Engineer: The target is 4a-hydroxytetrahydrobiopterin dehydratase from the Terrabacteria group: MPAPENETRLDEAALASLLSSGGGWTRIGDSLTKTYTFKGFKGAVAFVNRVADAASAANHHPDIHLEAYKTVRIVLTTHIAHGLTDADVELAGTLDAVERPTGA

The starting binder is a nanobody: QVQLVESGGGLVQAGGSLRLSCAASGFTVSTALARWYRQAPGKEREWVAAIYRFINPTYYADSVKGRFTISRDNAKNTVYLQMNSLKPEDTAVYYCNVKRMLDPVSALDYWGQGTQVTVSA

Structure prediction before any mutation:
């Protein structure tokens, strides 16, 4: 069975769908980034903890930048691949789902 | 031995619906990225939809967004493509694909045999 024409570990069409969704993810070089803004510091820290939980469960870890007390900037990349992989796209979608906790 | 078997294709009138199934054996489908591709006569194979692991984020080609839904039933080890509001342009052989990620730079792709979908005007 021949492999698909995509020679990378990245589904470029899925990445394009993520970037065009209007959800705030942008590509900068070899990374995906999104900035989340909260009403205050505690909300931002709570989100950072939800990101940590999601990243650990996926065994794929972003850079997390808590800045200006209420702004969290996330950077996703796969260092050993020197670029983006499907793991980055997967985690990006997961982080969007945990941005707002359910049952709050 | 990994196997993927597609079913549910057929002939349908424009505006109709079909549900494609991709039954997996030899691995647990929830541990892989599952995708649907299609290939119309005289065209290159094109990606249609993907469902990722964990919380099942889904992505769609613009041409099918809002009409097609990819899903997974882990109890049946099966991936589905629900196709609604079908158009003649959707006529193609539809292929199930799973991508098993071994590490960040290695993956194994597995393909089904394909199932024909024909949408008449």
């Amino acid at each position: 069975m021949p492999a698909p024409e995509n020679e990378t570990r990245l589904d470029e069409a899925a990445l394009a769908s993520l970037l065009s969704s209007g959800g705030g993810w942008t590509r900068i070089g070899d990374s995906l980034t999104k900035t989340y803004t909260f009403k205050g510091f505690k909300g931002a820290v709570a989100f950072v903890n939800r990101v940590a939980d999601a990243a650990s469960a996926a065994n794929h870890h972003p850079d997390i930048h808590l800045e200006a007390y209420k702004t969290v900037r996330i950077v996703l990349t796969t260092h050993i691949a020197h670029g983006l992989t499907d793991a980055d796209v997967e985690l990006a979608g997961t982080l969007d789902a945990v941005e707002r906790p359910t049952g709050a | 031995q990994v196997q993927l078997v597609e079913s549910g294709g057929g002939l349908v009138q424009a505006g109709g619906s079909l549900r494609l199934s991709c039954a997996a054996s030899g691995f647990t489908v929830s541990t892989a990225l599952a995708r649907w591709y299609r290939q119309a006569p005289g065209k290159e194979r094109e990606w249609v939809a993907a469902i990722y692991r964990f919380i099942n984020p889904t992505y769609y080609a613009d041409s099918v967004k809002g009409r097609f839904t990819i899903s997974r039933d882990n109890a049946k080890n099966t991936v589905y493509l629900q196709m609604n509001s079908l158009k003649p342009e959707d006529t193609a052989v539809y292929y199930c694909n799973v991508k098993r990620m071994l590490d960040p730079v290695s993956a194994l792709d597995y393909w089904g045999q394909g199932t024909q979908v024909t949408v008449s005007a």

How does it sit?

Analyst: All structures and outcomes here are computed predictions, unverified by measurement. Numbering runs sequentially along each chain, without an antibody scheme.

The binder's CDR2 lies across target helices, with Tyr52 against target Ala14, Val89 and Glu90, and Arg53 forming a salt bridge to that glutamate. Binder Arg35 and Lys99 pair with target Asp11 and Asp86, respectively. Framework Trp47 covers target Ala13 and Ala14.

Engineer: In CDR3, Val105 rests on target Ile80 and Ala81, while Ser106 and Ala107 have no steady partners. Does V105T+S106R+A107S reduce binding?

Analyst: No, predicted binding holds, and the starting design remains the parent sequence. Binder Thr105 keeps target Ile80 and makes a backbone hydrogen bond to target Thr8. Binder Ser107 bonds to the backbone of target Glu7, while Arg106 only grazes that stretch. These new bonds bring no evident net benefit.

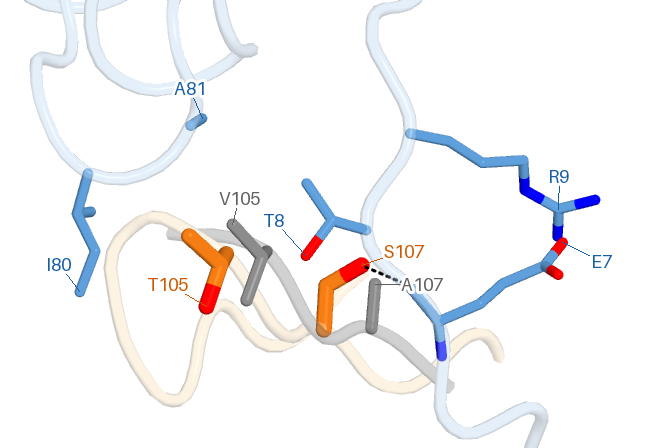
V105T and A107S near target Glu7, Thr8, Ile80 and Ala81, with old side chains gray, new ones orange and target residues blue. Here and below, any dashes link polar atoms that lie close in one sampled model; some don't hold up in repeat predictions, and the text doesn't count them.

Engineer: Binder Ala107 lacks a steady contact, and Asp109 just brushes target Pro4. How would you describe the impact of A107G+D109S?

Analyst: Strongly positive, by prediction, so this becomes the parent sequence. Binder Gly107 and Ser109 pair backbone to backbone with target strand residues Glu7 and Glu5, respectively. Target Glu7 also gains a hydrogen bond from the serine and a salt bridge with binder Arg35. Removing a negative charge may let CDR3 settle along this acidic strand, though the replacements share the credit.

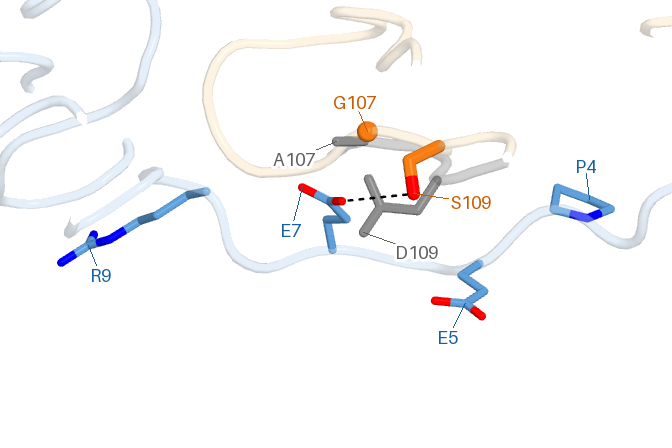
A107G and D109S beside target Pro4, Glu5, Glu7 and Arg9.

Engineer: Binder Lys99 now bridges target Glu7 and Asp86 and bonds to target Thr8's backbone. Binder Leu108 leans on target Asn6. Rate K99R+L108S as positive, negative or null for affinity.

Analyst: Negative, the predictions suggest. The arginine retains only target Asp86, the serine scarcely reaches target Glu5, and binder Gly107 loses its backbone pairing. CDR3 seems to loosen from the strand.

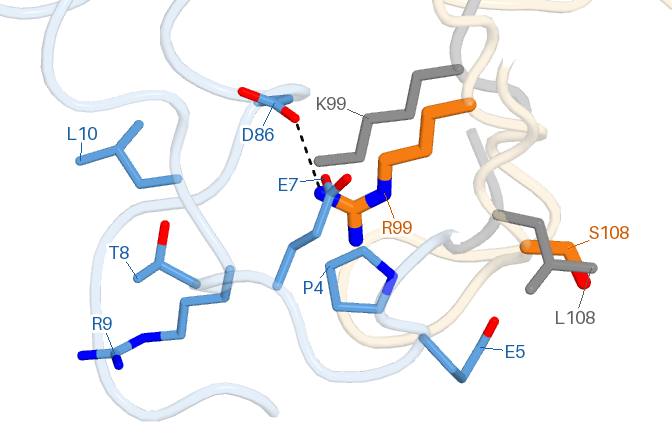
K99R and L108S with target Glu5, Glu7, Thr8 and Asp86.

Engineer: In CDR2, Phe54 lies against target Ala57, Ala58 and Glu90, and binder Lys99 has its salt bridges. Is the binder worse after F54V+K99R than the parent sequence?

Analyst: Yes, it is predicted to bind far worse. The valine touches target Ala58 and bonds through its backbone to target Glu90 and Thr94, while the arginine keeps the lysine's partners. Binder Trp47 loses a hydrogen bond to target Asp11, but the contacts hardly explain so large a drop.

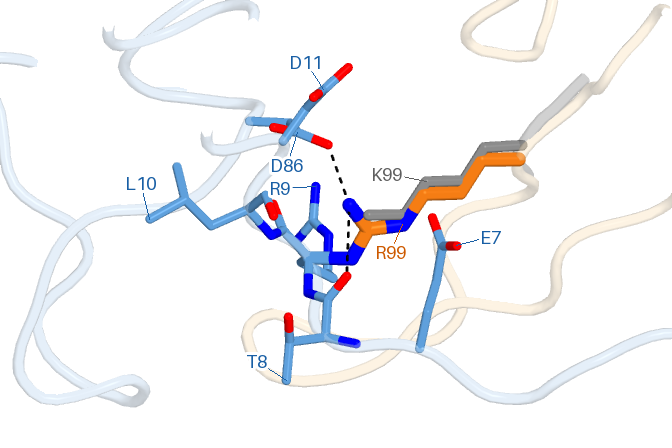
K99R among target Glu7, Thr8, Arg9, Asp11 and Asp86.

Engineer: Binder Tyr59, in CDR2, covers target Ala14, Ser17, Leu18 and Val89 and bonds to the target backbone at Val89 and Gly93. Say we replace it alongside the previous pair, giving F54V+Y59F+K99R. Gain, loss or no real change?

Analyst: A predicted loss. The phenylalanine keeps most of the packing but has no hydroxyl for those bonds, and the arginine lacks the salt bridge to target Glu7. The drop is smaller than with F54V+K99R, so the missing hydroxyl is an unlikely cause.

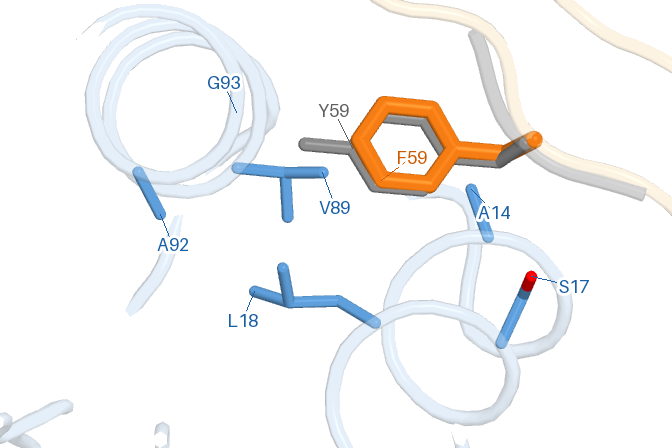
Y59F against target Ala14, Ser17, Leu18, Val89 and Gly93.

Engineer: Leu33 in CDR1 touches target Asp86, and binder Leu108 touches target Asn6. How does the L33E+L108M mutant compare with the parent sequence in affinity?

Analyst: It is predicted to fall far short. No reliable bound arrangement emerges, so there are no new contacts to describe. Repulsion between the glutamate and target Asp86 is plausible, although the methionine may contribute.

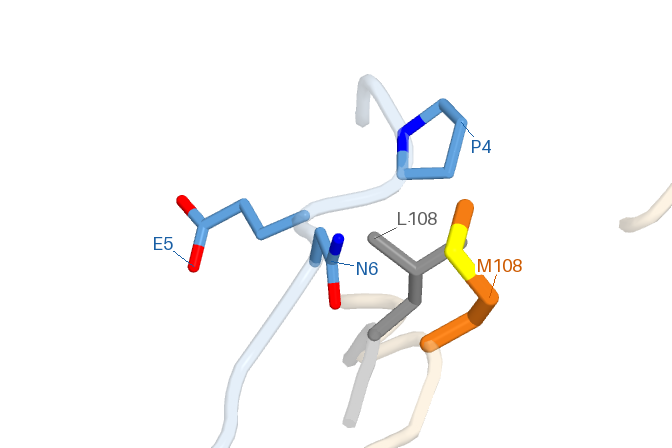
L108M beside target Pro4, Glu5 and Asn6.

Engineer: Binder Phe54 still meets target Ala57, Ala58 and Glu90. Its neighbor Ile55 sits on target Thr94 and Ala97, and Asp103 in CDR3 has no steady partner. Does F54V+I55G+D103S reduce binding?

Analyst: No, it increases predicted binding and becomes the parent sequence. The valine keeps the ring's partners and adds backbone bonds to target Glu90 and Thr94, both of which binder Pro57 now touches. The glycine makes little contact and the serine none that lasts. Trimming CDR2 may improve its seating, and shedding an aspartate may suit this acidic surface.

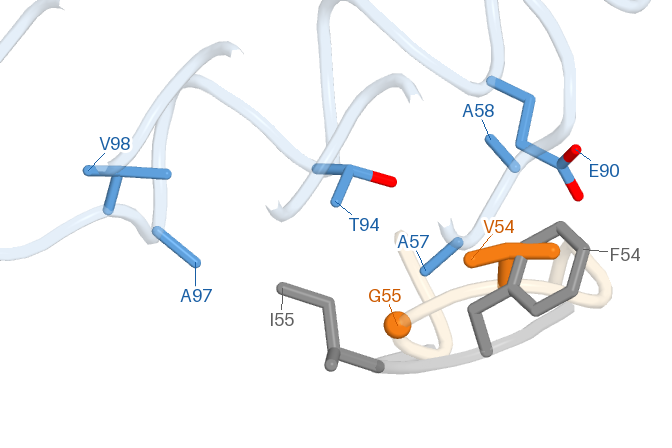
F54V and I55G near target Ala57, Ala58, Glu90, Thr94 and Ala97.

Engineer: Binder Val54 has those contacts, and Tyr59 still spans the target helices, bonding to target Val89 and Gly93. How would you describe the impact of V54F+Y59L?

Analyst: Positive, according to the predictions, and it is carried forward as the parent sequence. The restored phenylalanine touches target Ala58 and Glu90, and the leucine covers target Ala14, Ser17 and Leu18. Both positions give up hydrogen bonds, but binder Tyr37 gains one to target Asp11, and binder Arg53 to target Ala58. The smaller leucine may let the surrounding interface fit better, though its effect is not isolated.

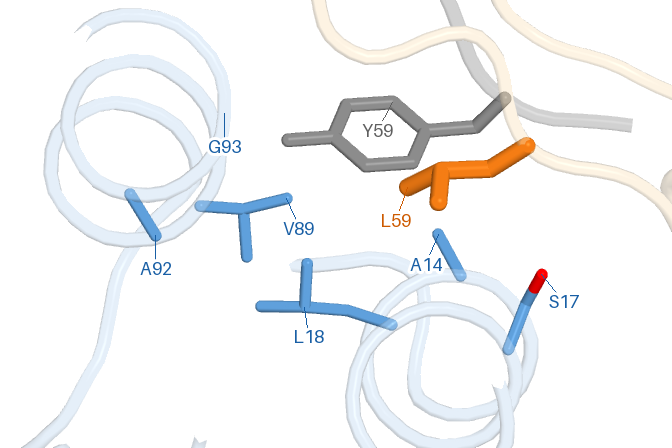
Y59L with target Ala14, Ser17, Leu18, Val89 and Gly93.

Engineer: Binder Phe54 is back on target Ala58 and Glu90, Lys99 pairs with target Glu7 and Asp86, and Ser106 skims target Glu7 and Thr8. Rate F54V+K99R+S106D for affinity.

Analyst: Negative, as modelled. The valine reaches target Ala57, Ala58 and Thr94, the arginine keeps the salt bridges, and the aspartate finds no partner. Binder Tyr52 loses its hold on target Asp86. A bulkier side chain beside that target aspartate, or added negative charge near the strand, could be responsible.

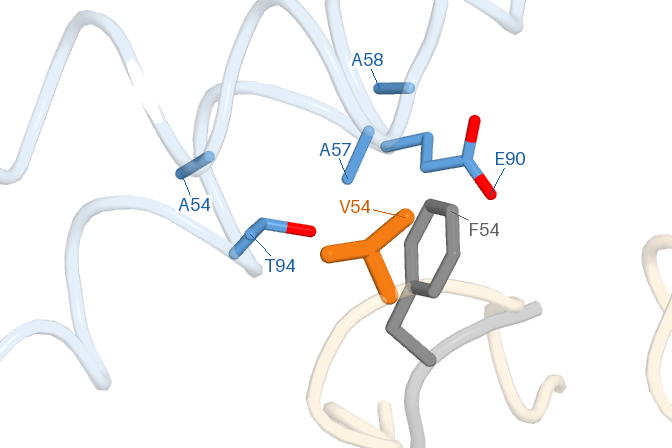
F54V near target Ala57, Ala58, Glu90 and Thr94.

Engineer: Binder Ser109 pairs with target Glu5's backbone and bonds to target Glu7, while binder Phe54 sits as before. Is F54M+S109L a worse binder than the parent sequence?

Analyst: Yes, it is expected to bind worse. The methionine only grazes target Glu90 and Thr94. The leucine keeps the backbone pairing but loses the bond to target Glu7, and binder Trp111 loses its bond to target Glu5. Poorer packing and lost polar contacts may both matter.

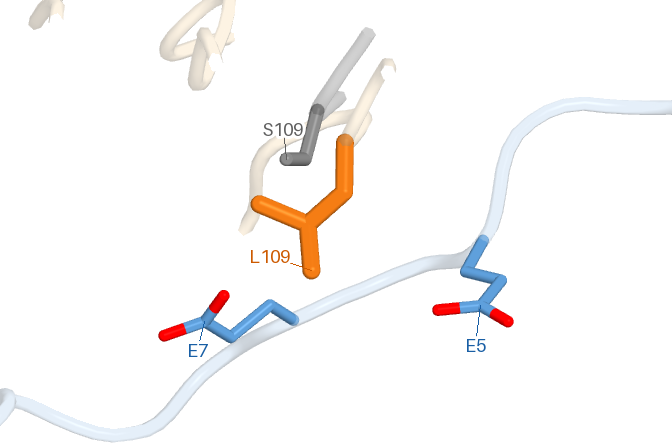
S109L beside target Glu5 and Glu7.

Engineer: Binder Leu59 covers target Ala14, Ser17 and Leu18, Ser106 skims target Glu7 and Thr8, and Leu108 rests on target Pro4 and Asn6. Say we introduce L59F+S106D+L108S. Gain, loss or no real change?

Analyst: A loss in computed binding. The phenylalanine adds target Val89, but the aspartate has no steady contact and the serine gives up the leucine's packing. Binder Tyr37 and Trp47 lose target Asp11 and Ser17, respectively, suggesting a poorer fit at both framework and CDR3.

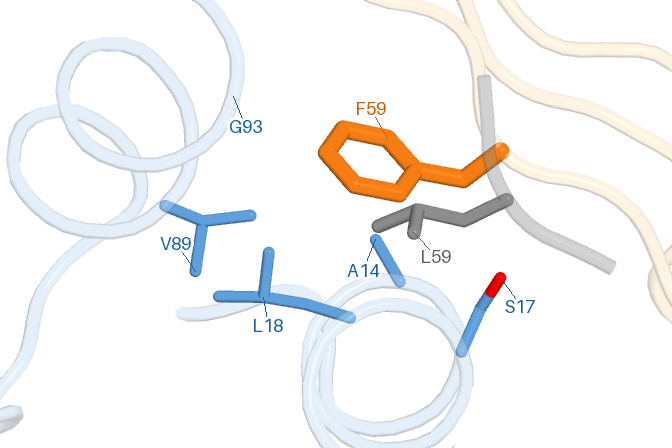
L59F against target Ala14, Ser17, Leu18 and Val89.

Engineer: Binder Lys99 and Ser109 both hold target Glu7, and also reach target Asp86 and Glu5, respectively. How does K99Q+S109N compare with the parent sequence?

Analyst: It matches closely in predicted affinity, and the parent sequence stays. The glutamine hardly meets the target, while the asparagine bonds to target Glu7's backbone. Binder Arg35 switches a salt bridge from target Glu7 to Asp86, perhaps compensating. The lysine's charge appears dispensable in this setting.

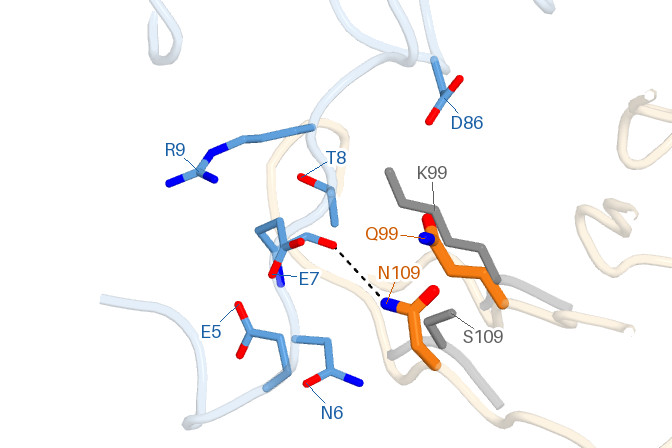
K99Q and S109N with target Glu5, Glu7, Thr8 and Asp86.

Engineer: Binder Tyr52 bonds to target Asp86 and, like binder Pro57, lies on target Val89 and Glu90. Binder Phe54 meets target Ala58 and Glu90. Does Y52K+F54Y+P57F reduce binding?

Analyst: Yes, predicted binding falls sharply, and the binder has no dependable placement. Losing the tyrosine's ring and the proline's rigidity might disrupt CDR2, but no single replacement can be blamed.

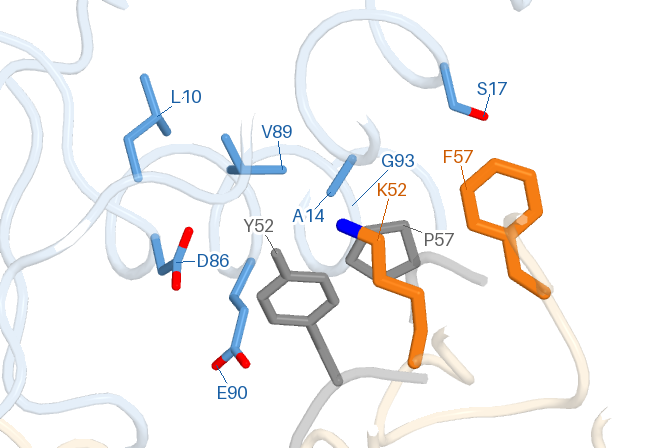
Y52K and P57F near target Asp86, Val89, Glu90 and Gly93.

Engineer: Binder Val105 sits on target Ile80 and Ala81, and Ser109 bonds to target Glu5 and Glu7. How would you describe the impact of V105S+S109H?

Analyst: Negative, going by the predictions. The new serine only brushes the valine's patch. The histidine preserves the backbone pairing but not the hydrogen bond to target Glu7. Reduced hydrophobic contact and a bulky residue on the strand are both plausible costs.

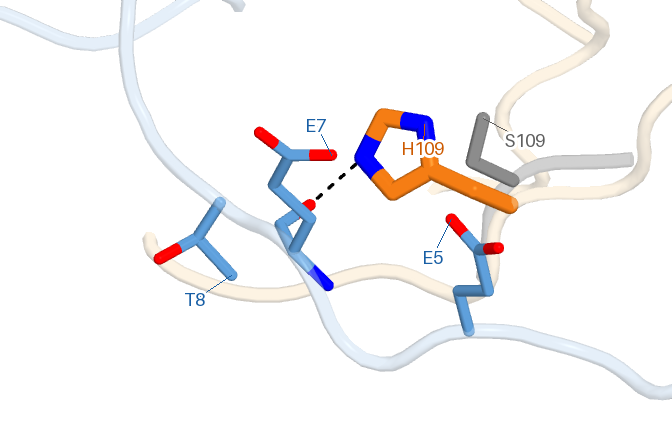
S109H beside target Glu5, Glu7 and Thr8.

Engineer: Binder Leu33 touches target Asp86, and Val105 occupies that same nonpolar patch. Rate L33K+V105T for affinity.

Analyst: The expected effect is negative. The lysine forms salt bridges to target Asp11 and Asp86, and the threonine retains the packing. However, binder Tyr37 and Tyr52 lose their hydrogen bonds to those same aspartates, so the new charge may displace useful interactions.

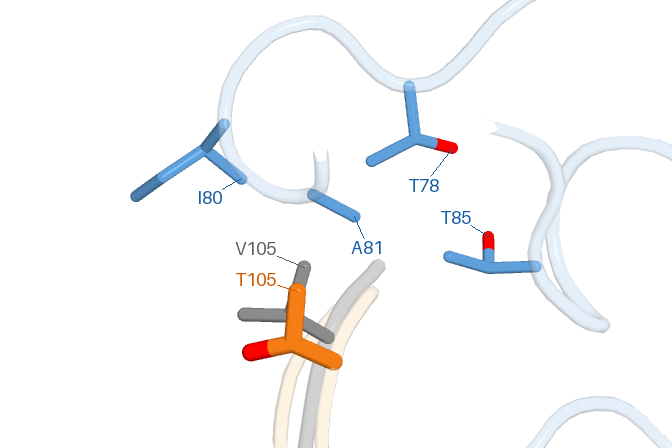
V105T with target Thr78, Ile80, Ala81 and Thr85.

Engineer: Binder Leu59 covers target Ala14, Ser17 and Leu18, while Tyr110 in CDR3 lies on target Pro4. Is L59F+Y110L a worse binder than the parent sequence?

Analyst: Yes, its modelled binding is far worse. The new leucine has no lasting contact, suggesting that an aromatic ring suits the target proline better. The phenylalanine again reaches target Val89, and the framework again loses contacts with target Asp11 and Ser17, so both replacements may contribute.

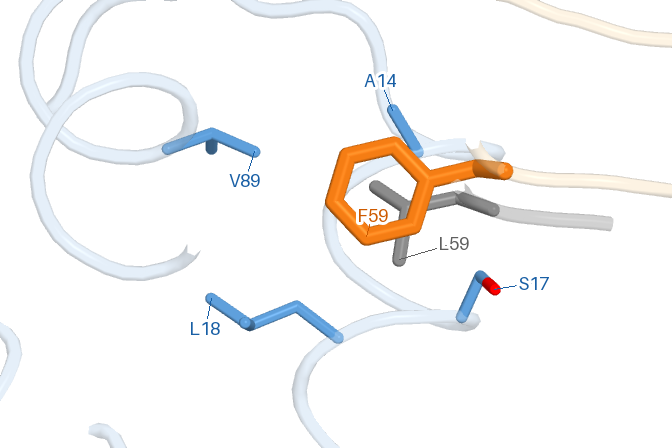
L59F among target Ala14, Ser17, Leu18 and Val89.

Engineer: Binder Arg53 forms a salt bridge with target Glu90 and bonds to target Ala58's backbone. Binder Gly107 pairs with target Glu7. Say we introduce R53K+G107D. Gain, loss or no real change?

Analyst: A predicted loss. The lysine still touches target Glu90 but loses the salt bridge and the bond to target Ala58, perhaps for lack of arginine's reach. The aspartate keeps the backbone pairing while placing a negative charge beside target Glu7.

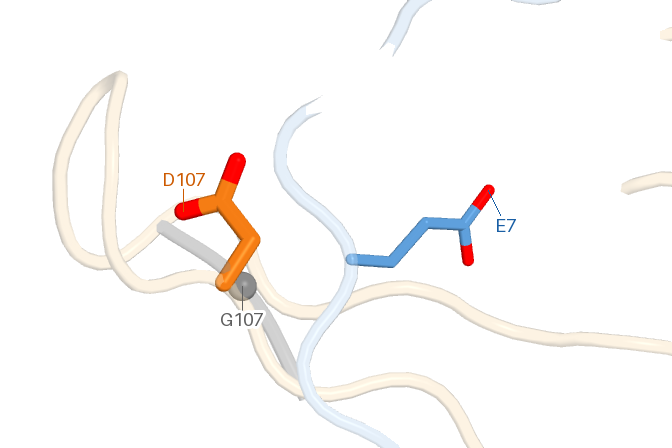
G107D beside target Glu7.

Engineer: Which design is best overall?

Analyst: The mutant carrying I55G+Y59L+D103S+A107G+D109S, with binder Phe54 restored. Its interface is confidently modelled, and it is predicted to bind far better than the start: QVQLVESGGGLVQAGGSLRLSCAASGFTVSTALARWYRQAPGKEREWVAAIYRFGNPTLYADSVKGRFTISRDNAKNTVYLQMNSLKPEDTAVYYCNVKRMLSPVSGLSYWGQGTQVTVSA

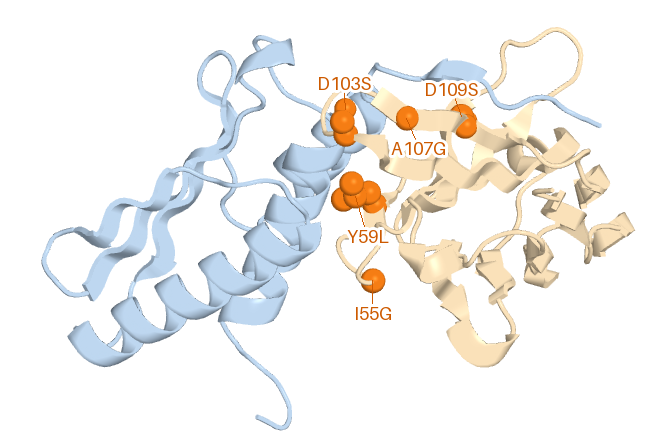
The final complex, with the target pale blue, the binder pale orange and side chains that differ from the start as orange spheres.

Engineer: What does this target want from a binder?

Analyst: The predictions favor a CDR3 that pairs with the target's acidic Glu5 to Glu7 strand through small, uncharged residues: glycine at binder position 107 and serine at 109, where asparagine also seems tolerated. They favor nonpolar support from binder Leu108 and Tyr110 around target Pro4, and from binder Val105 on target Ile80 and Ala81.

On the target helices, they favor the binder's aromatic Tyr52, rigid Pro57 and aliphatic Leu59, with glycine at 55 and phenylalanine or valine at 54. Binder Arg35, Arg53 and Lys99 meet the target's acids, although the lysine appears replaceable by glutamine.

They disfavor acidic residues at binder positions 106, 107 and 109, either charge at 33, arginine at 99, and leucine or histidine at 109. Because the replacements come in groups, these individual preferences remain inferences. An added salt bridge or hydrogen bond is best judged alongside the contacts it displaces.